# Mutating an antibody Fv against a HEAT repeat protein

The target is a HEAT repeat domain-containing protein from Myxococcota, possibly a single domain of it: MAEHLRYEPIDPLSWDEVEERVATGGPDLHKVPIAVSLYADDPARALELLLTLATHEDGTVRGNALLGFGHLARRFRALPRERVDPLLQAGLSDPHPHVRRQAHYGLADVDHFAPH

The starting Fv, with its heavy chain (HC) and light chain (LC) each numbered sequentially: VH: EVKLVESGGGLVQPGGSLTLSCATSGFTFSSSWMYWVRQTPEKRLEWVAYIIGIPSLTYYSDAVKGRFTISRDNAKNTLFLQMSRLKSEDTAVYYCARNLFTIIAYWGQGTSVTVSS VL: DVVMTQTPLSLPVSLGDQASISCRSSQSLDRWTSSDSLHWYLQKPGQSPKLLIYKVSKRFSGVPDRFSGSGSGTDFTLKISRVEAEDLGVYFCSQGQAGLSITFGGGTKLEIK

Structure prediction before any mutation:
Amino acid sequence: MAEHLRYEPIDPLSWDEVEERVATGGPDLHKVPIAVSLYADDPARALELLLTLATHEDGTVRGNALLGFGHLARRFRALPRERVDPLLQAGLSDPHPHVRRQAHYGLADVDHFAPH
Amino acid sequence: EVKLVESGGGLVQPGGSLTLSCATSGFTFSSSWMYWVRQTPEKRLEWVAYIIGIPSLTYYSDAVKGRFTISRDNAKNTLFLQMSRLKSEDTAVYYCARNLFTIIAYWGQGTSVTVSS
Amino acid sequence: DVVMTQTPLSLPVSLGDQASISCRSSQSLDRWTSSDSLHWYLQKPGQSPKLLIYKVSKRFSGVPDRFSGSGSGTDFTLKISRVEAEDLGVYFCSQGQAGLSITFGGGTKLEIK
């Protein structure tokens, strides 16, 4: 359902490009959690990045990191819930409305594809 | 320039309390993962506690859980460690540290805590 | 949790020698733990630790190319091709597990013979 509402190209990024964008910031940083969670081939590196960005000061970045946990759950049918759940739960009451929405969708995917 | 300056260490009796502070500058403090790491007299490094930026979630090593509280004041760019029910095993140099991803790239100079009768 | 074992505990050398320090982690093959999370620090006498090598093999800014890191799985090595006096101190490895906790090795003291 959400994927039909978000139909637009999301380009894959190399790990070098990811690290550069995180280090420099910039207007497109909010796309990094999405690109990594959809396409990265290393689940450990992807999770580590999402955990880091889930507390970012920009609500679009941290919200997209929370959605990204849902993407990892879809792709890998597993996720270390003890590390991820506190961030998703906090996101449900985040002051930023985008974060609340992405937390809702992320948690729904995580519950469905990576149940306890 | 990233700057981390710890203070508040000292000599304290077993069972006592102490609060450490870390003044920071040169980076966006409010979103940074911040750590306390200690170095024992035997020179072993031990992770003590960390705090995530927004939301401010806290985590503790088993050695200090229930006795120590990590906190932050984002308006003053200051990290804190409130230590209670101190034991001789808590004697160490305490470092404030900033995480860059999974890397502790920036360490303060440390503040010494001695727990002794 | 993860235990990091460094060998040797003390490494006496002459200046100009090659030095090799080993780090072994007690865990490998968690699909959610990156092998890239292994880092090396140097603590010179009277100083705080400083980052030397990150992500197994990448030199931090200002670190001379005589330092190199290698390894995979649970076994990692730091090499110094020609030891200089400024290299003396205690070397620590560390590993983060998904970036939440950090475990340090017990240290290796590099000292003059």
């Amino acid at each position: 359902m959400a994927e039909h509402l978000r139909y637009e190209p999301i380009d894959p990024l190399s790990w070098d490009e990811v690290e550069e964008r995180v280090a420099t910031g910039g207007p497109d940083l909010h796309k990094v959690p999405i690109a990594v969670s959809l396409y990265a081939d290393d689940p450990a590196r992807a999770l580590e990045l999402l955990l880091t960005l889930a507390t970012h000061e920009d609500g679009t970045v941290r919200g997209n990191a929370l959605l990204g946990f849902g993407h990892l759950a879809r792709r890998f049918r597993a996720l270390p819930r003890e590390r991820v759940d506190p961030l998703l739960q906090a996101g449900l009451s985040d002051p930023h409305p985008h974060v609340r929405r992405q937390a809702h969708y992320g948690l729904a995917d995580v519950d469905h594809f990576a149940p306890h | 320039e990233v700057k981390l300056v710890e203070s508040g260490g000292g000599l304290v009796q077993p069972g006592g309390s102490l609060t450490l502070s870390c003044a920071t500058s040169g980076f966006t403090f409010s979103s940074s993962w911040m750590y306390w790491v200690r170095q024992t007299p035997e020179k072993r490094l031990e992770w003590v506690a960390y705090i995530i930026g927004i939301p401010s979630l806290t985590y503790y090593s088993d050695a200090v859980k229930g006795r120590f509280t990590i906190s932050r004041d984002n308006a003053k760019n200051t990290l804190f460690l409130q230590m209670s029910r101190l034991k001789s095993e808590d004697t160490a140099v305490y470092y404030c540290a900033r995480n860059l991803f999974t890397i502790i790239a920036y360490w303060g100079q440390g503040t010494s805590v001695t727990v002794s009768s | 949790d993860v235990v990091m074992t460094q060998t040797p505990l003390s490494l006496p050398v002459s200046l100009g020698d090659q030095a090799s320090i080993s780090c072994r982690s007690s865990q490998s093959l968690d699909r959610w733990t990156s092998s890239d999370s292994l880092h090396w620090y140097l603590q010179k006498p009277g100083q705080s630790p400083k980052l030397l090598i990150y992500k197994v093999s990448k030199r931090f800014s200002g670190v001379p190319d005589r330092f190199s890191g290698s390894g995979s799985g649970t076994d990692f090595t730091l090499k110094i091709s020609r030891v200089e006096a400024e290299d003396l101190g205690v070397y620590f490895c560390s590993q983060g597990q998904a970036g939440l906790s950090i475990t340090f090795g017990g240290g290796t003291k590099l000292e003059i013979k």

All structures here are computer models, and every effect on binding is predicted from their interfaces rather than measured.

## Loops of both chains

What does HC I54→V / LC R31→I / LC G99→F do to the starting design?

The combination is predicted to be advantageous. In CDR-H2, I54 only grazes target A54, T55 and R62, whereas the shorter valine settles against R62. In CDR-L1, R31 brushes the surface around target P43, while isoleucine rests on that proline and forms a backbone-to-backbone hydrogen bond with target A44. In CDR-L3, G99 has no lasting contact, but phenylalanine reaches target L51 and L87, a natural match for a nonpolar ring.

LC A98 also gains a backbone hydrogen bond to target R83. No single mutation can take the credit, and all three are carried forward in the parent, the best design so far.

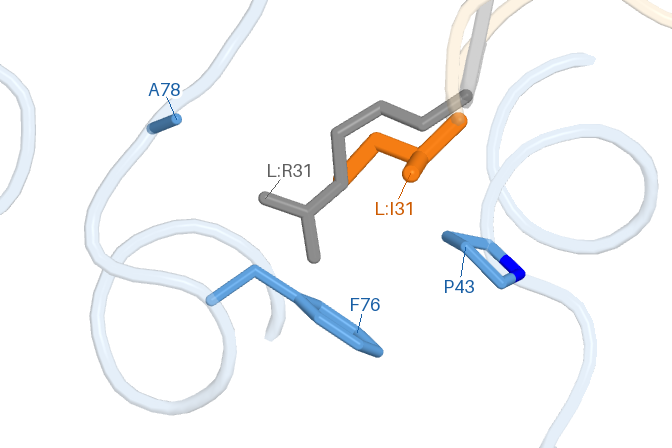
LC R31→I beside target P43, F76 and A78, with the old side chain gray, the new one orange and the target's residues blue. Here and below, any dashes link polar atoms that lie close in one sampled model; the description keeps to bonds found in a majority of the models.

How does the parent respond to HC P55→L / HC F101→D / LC L100→F?

This step is predicted to be severely damaging, and the parent stays. In the parent, HC P55 lies against target L87 and A90, HC F101 against target E48, L51 and T52, and LC L100 against target E82 and R83. The variant has no reliable pose, so its contacts are unknown. Putting aspartate near an acid and a leucine is a plausible liability, though either of the other mutations could contribute.

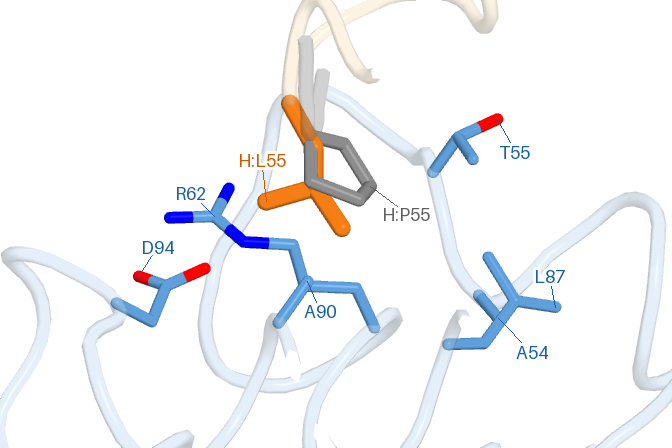
HC P55→L with target A54, T55, R62, L87, A90 and D94.

What comes of HC F101→V / LC Q97→R / LC F99→Y?

The set is predicted to be highly damaging and is dropped. HC V101 only skims target E48 and T52, missing the L51 that phenylalanine covers. LC R97 finds no stable partner, where glutamine lightly touches target R83. LC Y99 leans on R83 instead of target L51 and L87, perhaps because its hydroxyl suits those leucines poorly.

Elsewhere, HC W33 shifts from target T55 to L51 and T52, HC V54 leaves target R62, and LC K55 approaches the like-charged target R45. Lost nonpolar contact is a likely cost, but it cannot be assigned to one mutation.

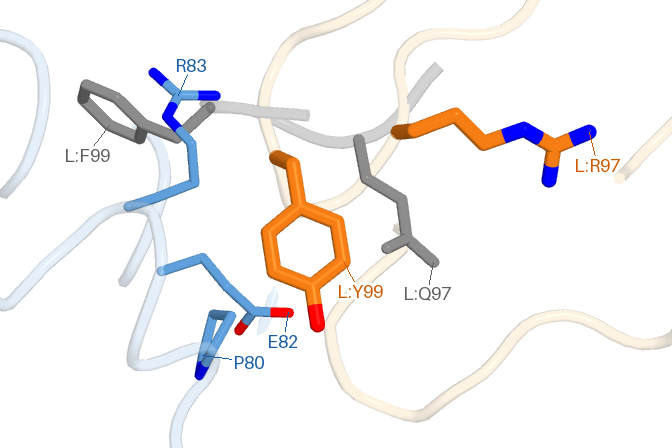
LC F99→Y and LC Q97→R near target P80, E82 and R83, with the old binder laid onto the new pose.

## CDR-H2 and CDR-L3

What happens with HC V54→A alone?

It is predicted to be damaging, so valine stays. V54 rests against target R62, while alanine makes only a glancing contact with target T55. Arginine has a hydrocarbon stem that a nonpolar side chain can lean on, and a lone methyl group is probably too short to reach it.

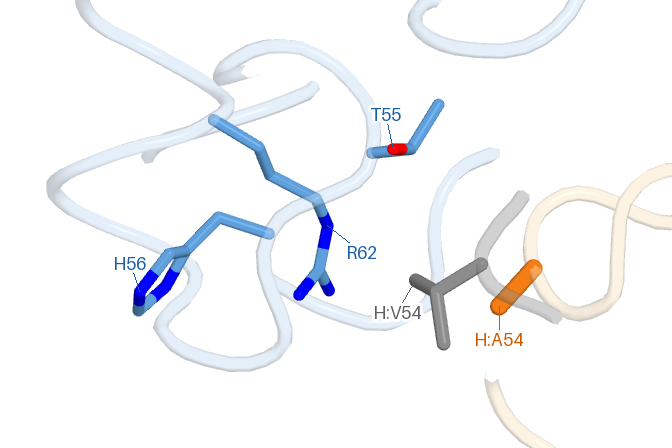
HC V54→A with target T55, H56 and R62.

What is the effect of LC A98→E?

The mutation is predicted to be very damaging and is not kept. The parent's A98, in CDR-L3, hydrogen bonds to target R83 through its backbone. With glutamate, the complex cannot be modelled with confidence. A salt bridge to R83 might seem attractive, but target E48 and L51 are also nearby, so crowding or charge repulsion could explain the result.

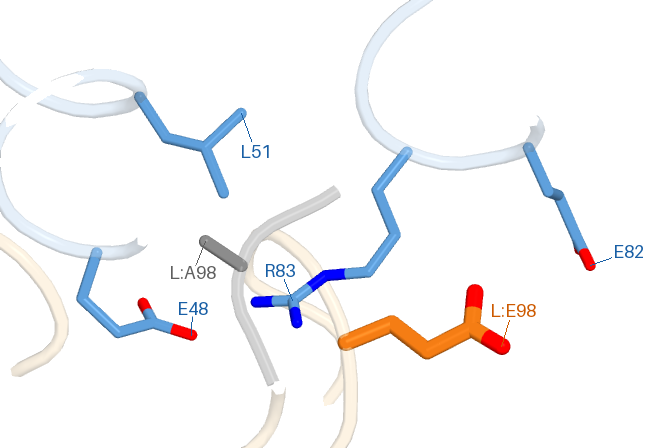
LC A98→E near target E48, L51, E82 and R83, with the variant laid onto the earlier design's pose.

How does HC V54→A / HC L57→I / LC A98→S fare?

Together these are predicted to be strongly damaging, leaving the parent unchanged. They alter HC V54 at target R62, HC L57 at target P86 and L87, and LC A98 at target R83. No dependable pose emerges to show what replaces those contacts. HC V54→A is already unfavorable alone, and the larger loss suggests an added cost from one or both of its companions.

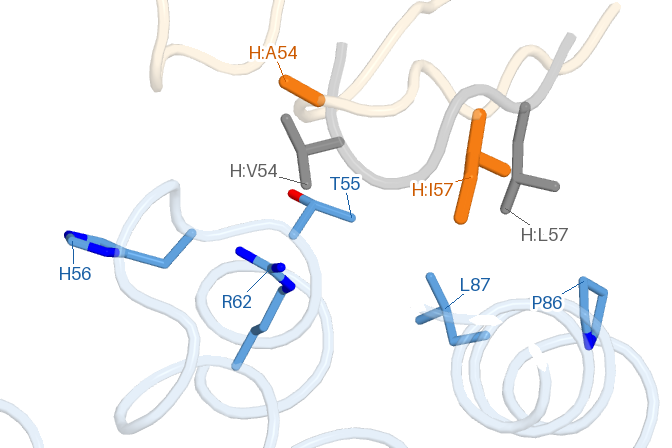
HC V54→A and HC L57→I with target T55, H56, R62, P86 and L87.

## CDR-L1 and the helix around target R45

What does LC S34→L change?

This mutation is predicted to be advantageous and joins the parent. Serine hardly reaches target A44, whereas leucine lies across target A44, R45 and E48. Although R45 and E48 are charged, the carbon portions of their side chains offer nonpolar surface. Leucine probably helps by covering this stretch of helix.

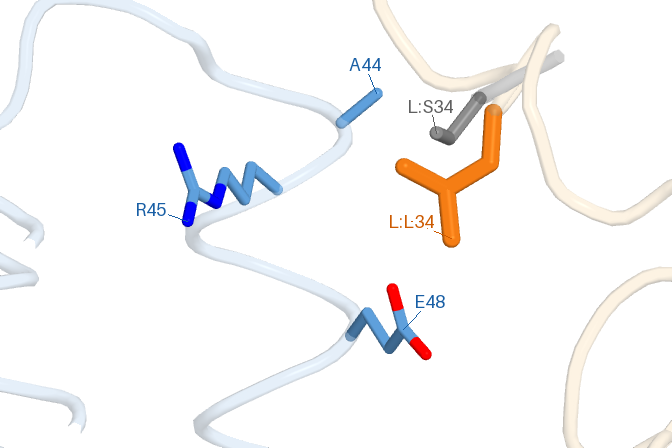
LC S34→L with target A44, R45 and E48.

## Around target T55 and R83

How does HC I52→M compare with the parent?

It is predicted to be severely damaging, and isoleucine is retained. In CDR-H2, I52 sits against target T55. Methionine keeps that contact and adds target L87, so the contacts do not explain the loss. One possibility is that a branched, less flexible side chain holds the loop in shape better.

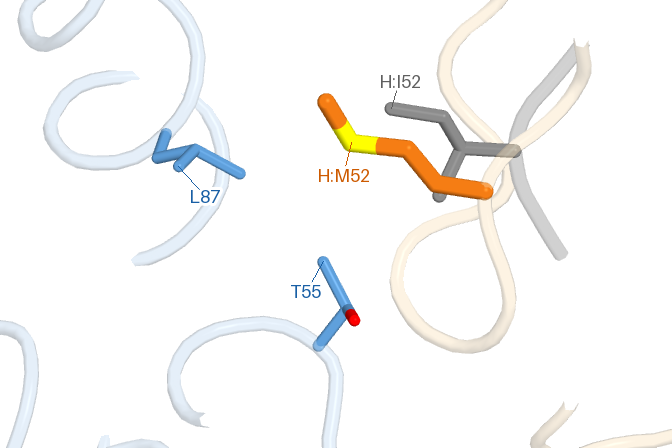
HC I52→M with target T55 and L87.

What follows from LC L100→Q?

The exchange is predicted to be advantageous, making this variant the parent. Both side chains lie against target R83 from CDR-L3. Meanwhile HC T102 gains a hydrogen bond to target E48, and HC F101 loses contact with target T52. A polar amide may suit the charged surroundings better than leucine does, although the new hydrogen bond could also be responsible.

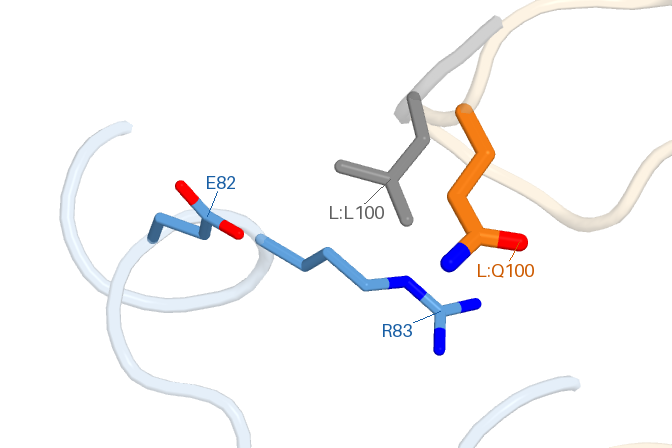
LC L100→Q with target E82 and R83.

## CDR-L1 at target P43

What does LC I31→T do at the interface?

It is predicted to be highly damaging, so I31 remains. Isoleucine contacts target P43 and shares a backbone hydrogen bond with target A44, while threonine holds neither. LC L34 also loses A44, and LC K55 comes close to target R45, another positive charge. Since polar arginine also engages poorly here, a nonpolar side chain seems to seat this part of the loop.

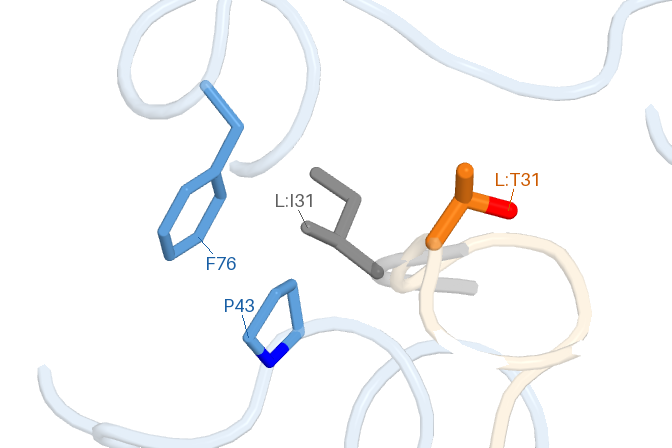
LC I31→T with target P43 and F76.

## Around target E48, L51 and L87

What is the outcome of LC A98→P?

Proline is predicted to be damaging and is not adopted. In the current parent, A98 touches target L51 and makes backbone hydrogen bonds to target E48 and R83. Proline preserves the L51 contact and the R83 bond, but presses against E48 without bonding to it. HC T102 also shifts its packing from E48 to target T52. The lost bond is a likely cost, consistent with proline's lack of a backbone NH.

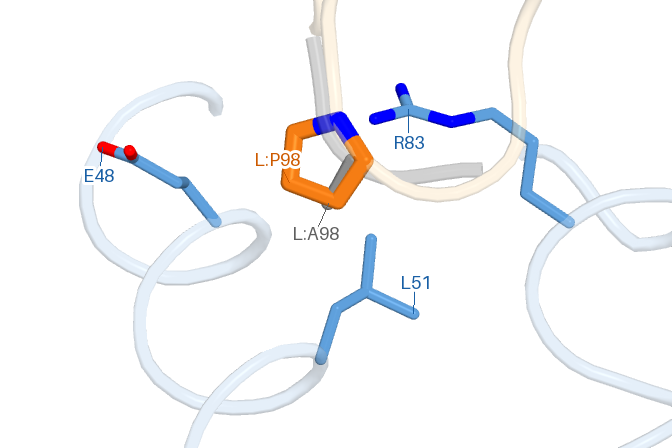
LC A98→P with target E48, L51 and R83.

And what of HC P55→S?

This step is predicted to be damaging, and the parent keeps its proline. The ring lies against target L87 and A90, whereas serine just brushes target T55. HC V54 picks up target E57 and HC L57 picks up L87, apparently without making up the difference. Proline probably supplies both nonpolar contact and stiffness to CDR-H2.

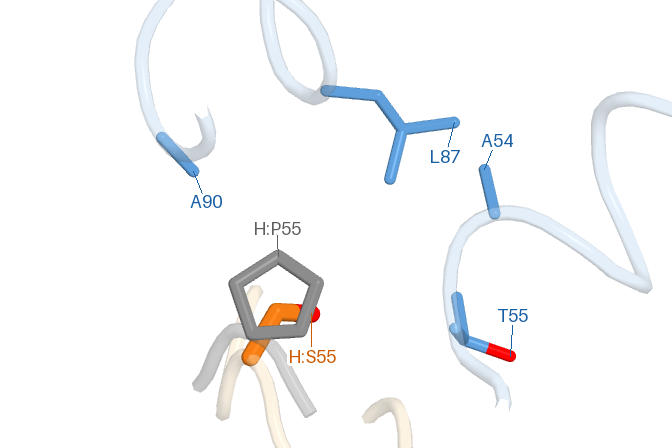
HC P55→S with target A54, T55, L87 and A90.

Where does LC A98→I lead?

It is predicted to be damaging, so alanine stays. Isoleucine retains the contact with target L51 and the backbone bond to target R83, but trades the bond to target E48 for simple contact. HC T102 loses its own hydrogen bond to E48, while HC F101 regains target T52. Isoleucine does have a backbone NH, so excess bulk beside E48 is the inference that best fits glutamate, proline and isoleucine alike.

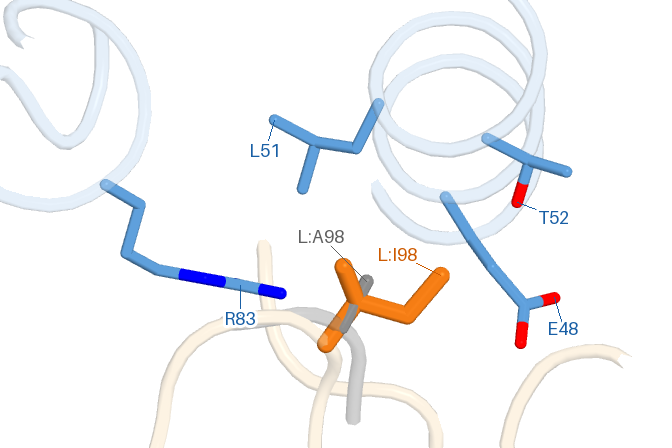
LC A98→I with target E48, L51, T52 and R83.

What results from HC L57→I / LC K55→R / LC F99→V?

The trio is predicted to be very damaging and is set aside. HC I57 adds target L87 to the target P86 contact that leucine makes. In CDR-L2, K55 has no persistent contact, while arginine brings its positive charge near target R45. LC V99 keeps target R83 but loses the L51 and L87 contacts of phenylalanine.

HC W33 also lets go of target T55, and HC V54 of target R62, although HC F101 gains target E48 and T52. Repulsion and uncovered leucines are both plausible causes, and this step cannot separate them.

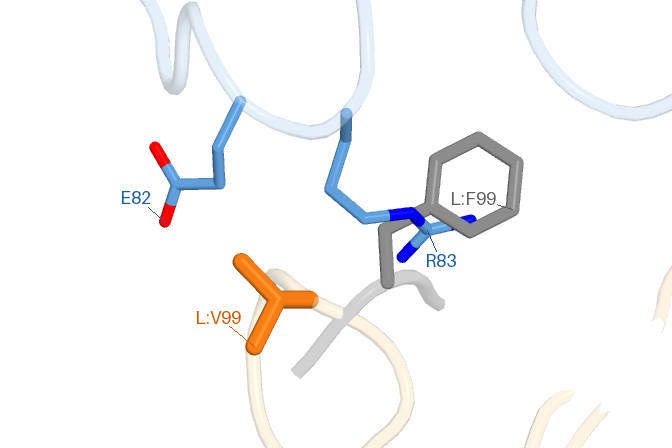
LC F99→V near target E82 and R83, with the old binder laid onto the new pose.

## The resulting interface

The best design carries HC I54→V / LC R31→I / LC S34→L / LC G99→F / LC L100→Q. It is predicted to be strongly advantageous over the start, and its interface is modelled with confidence.

Its sequence is: VH: EVKLVESGGGLVQPGGSLTLSCATSGFTFSSSWMYWVRQTPEKRLEWVAYIIGVPSLTYYSDAVKGRFTISRDNAKNTLFLQMSRLKSEDTAVYYCARNLFTIIAYWGQGTSVTVSS VL: DVVMTQTPLSLPVSLGDQASISCRSSQSLDIWTLSDSLHWYLQKPGQSPKLLIYKVSKRFSGVPDRFSGSGSGTDFTLKISRVEAEDLGVYFCSQGQAFQSITFGGGTKLEIK

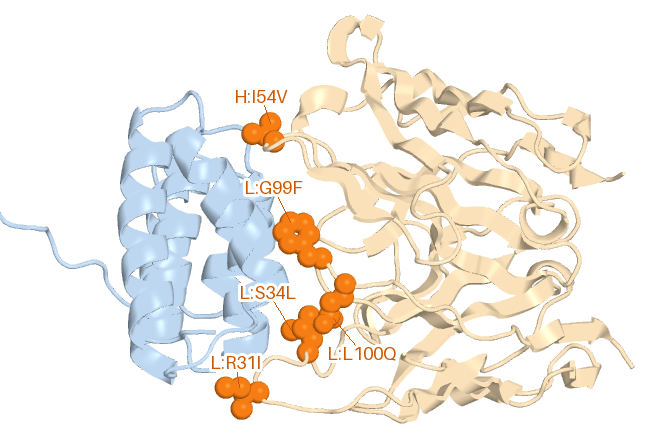
The whole final complex, with the target pale blue, the binder pale orange and side chains that differ from the start as orange spheres.

What does this target want from a binder?

In CDR-L1, the predictions favor nonpolar side chains: I31 on target P43 and L34 across target A44, R45 and E48. LC W32, never varied, spans target P43, L47, F76, A78, L79 and P80. In CDR-L3, they favor a small A98 whose backbone bonds to target E48 and R83, and a polar Q100 beside R83. LC F99 covers target L51 and L87, though it is only changed alongside other mutations.

On the HC, they favor compact nonpolar residues in CDR-H2: I52 at target T55, V54 at target R62, and P55 at target L87 and A90. HC L57 meets target P86, HC F101 meets target V22, and HC W33 and T102 hydrogen bond to target T55 and E48, respectively.

The predictions disfavor larger or acidic residues at LC 98, threonine at LC 31, methionine at HC 52, and shrinking HC 54 or 55. More tentatively, they argue against positive charge near target R45 and against replacing HC F101 or LC F99.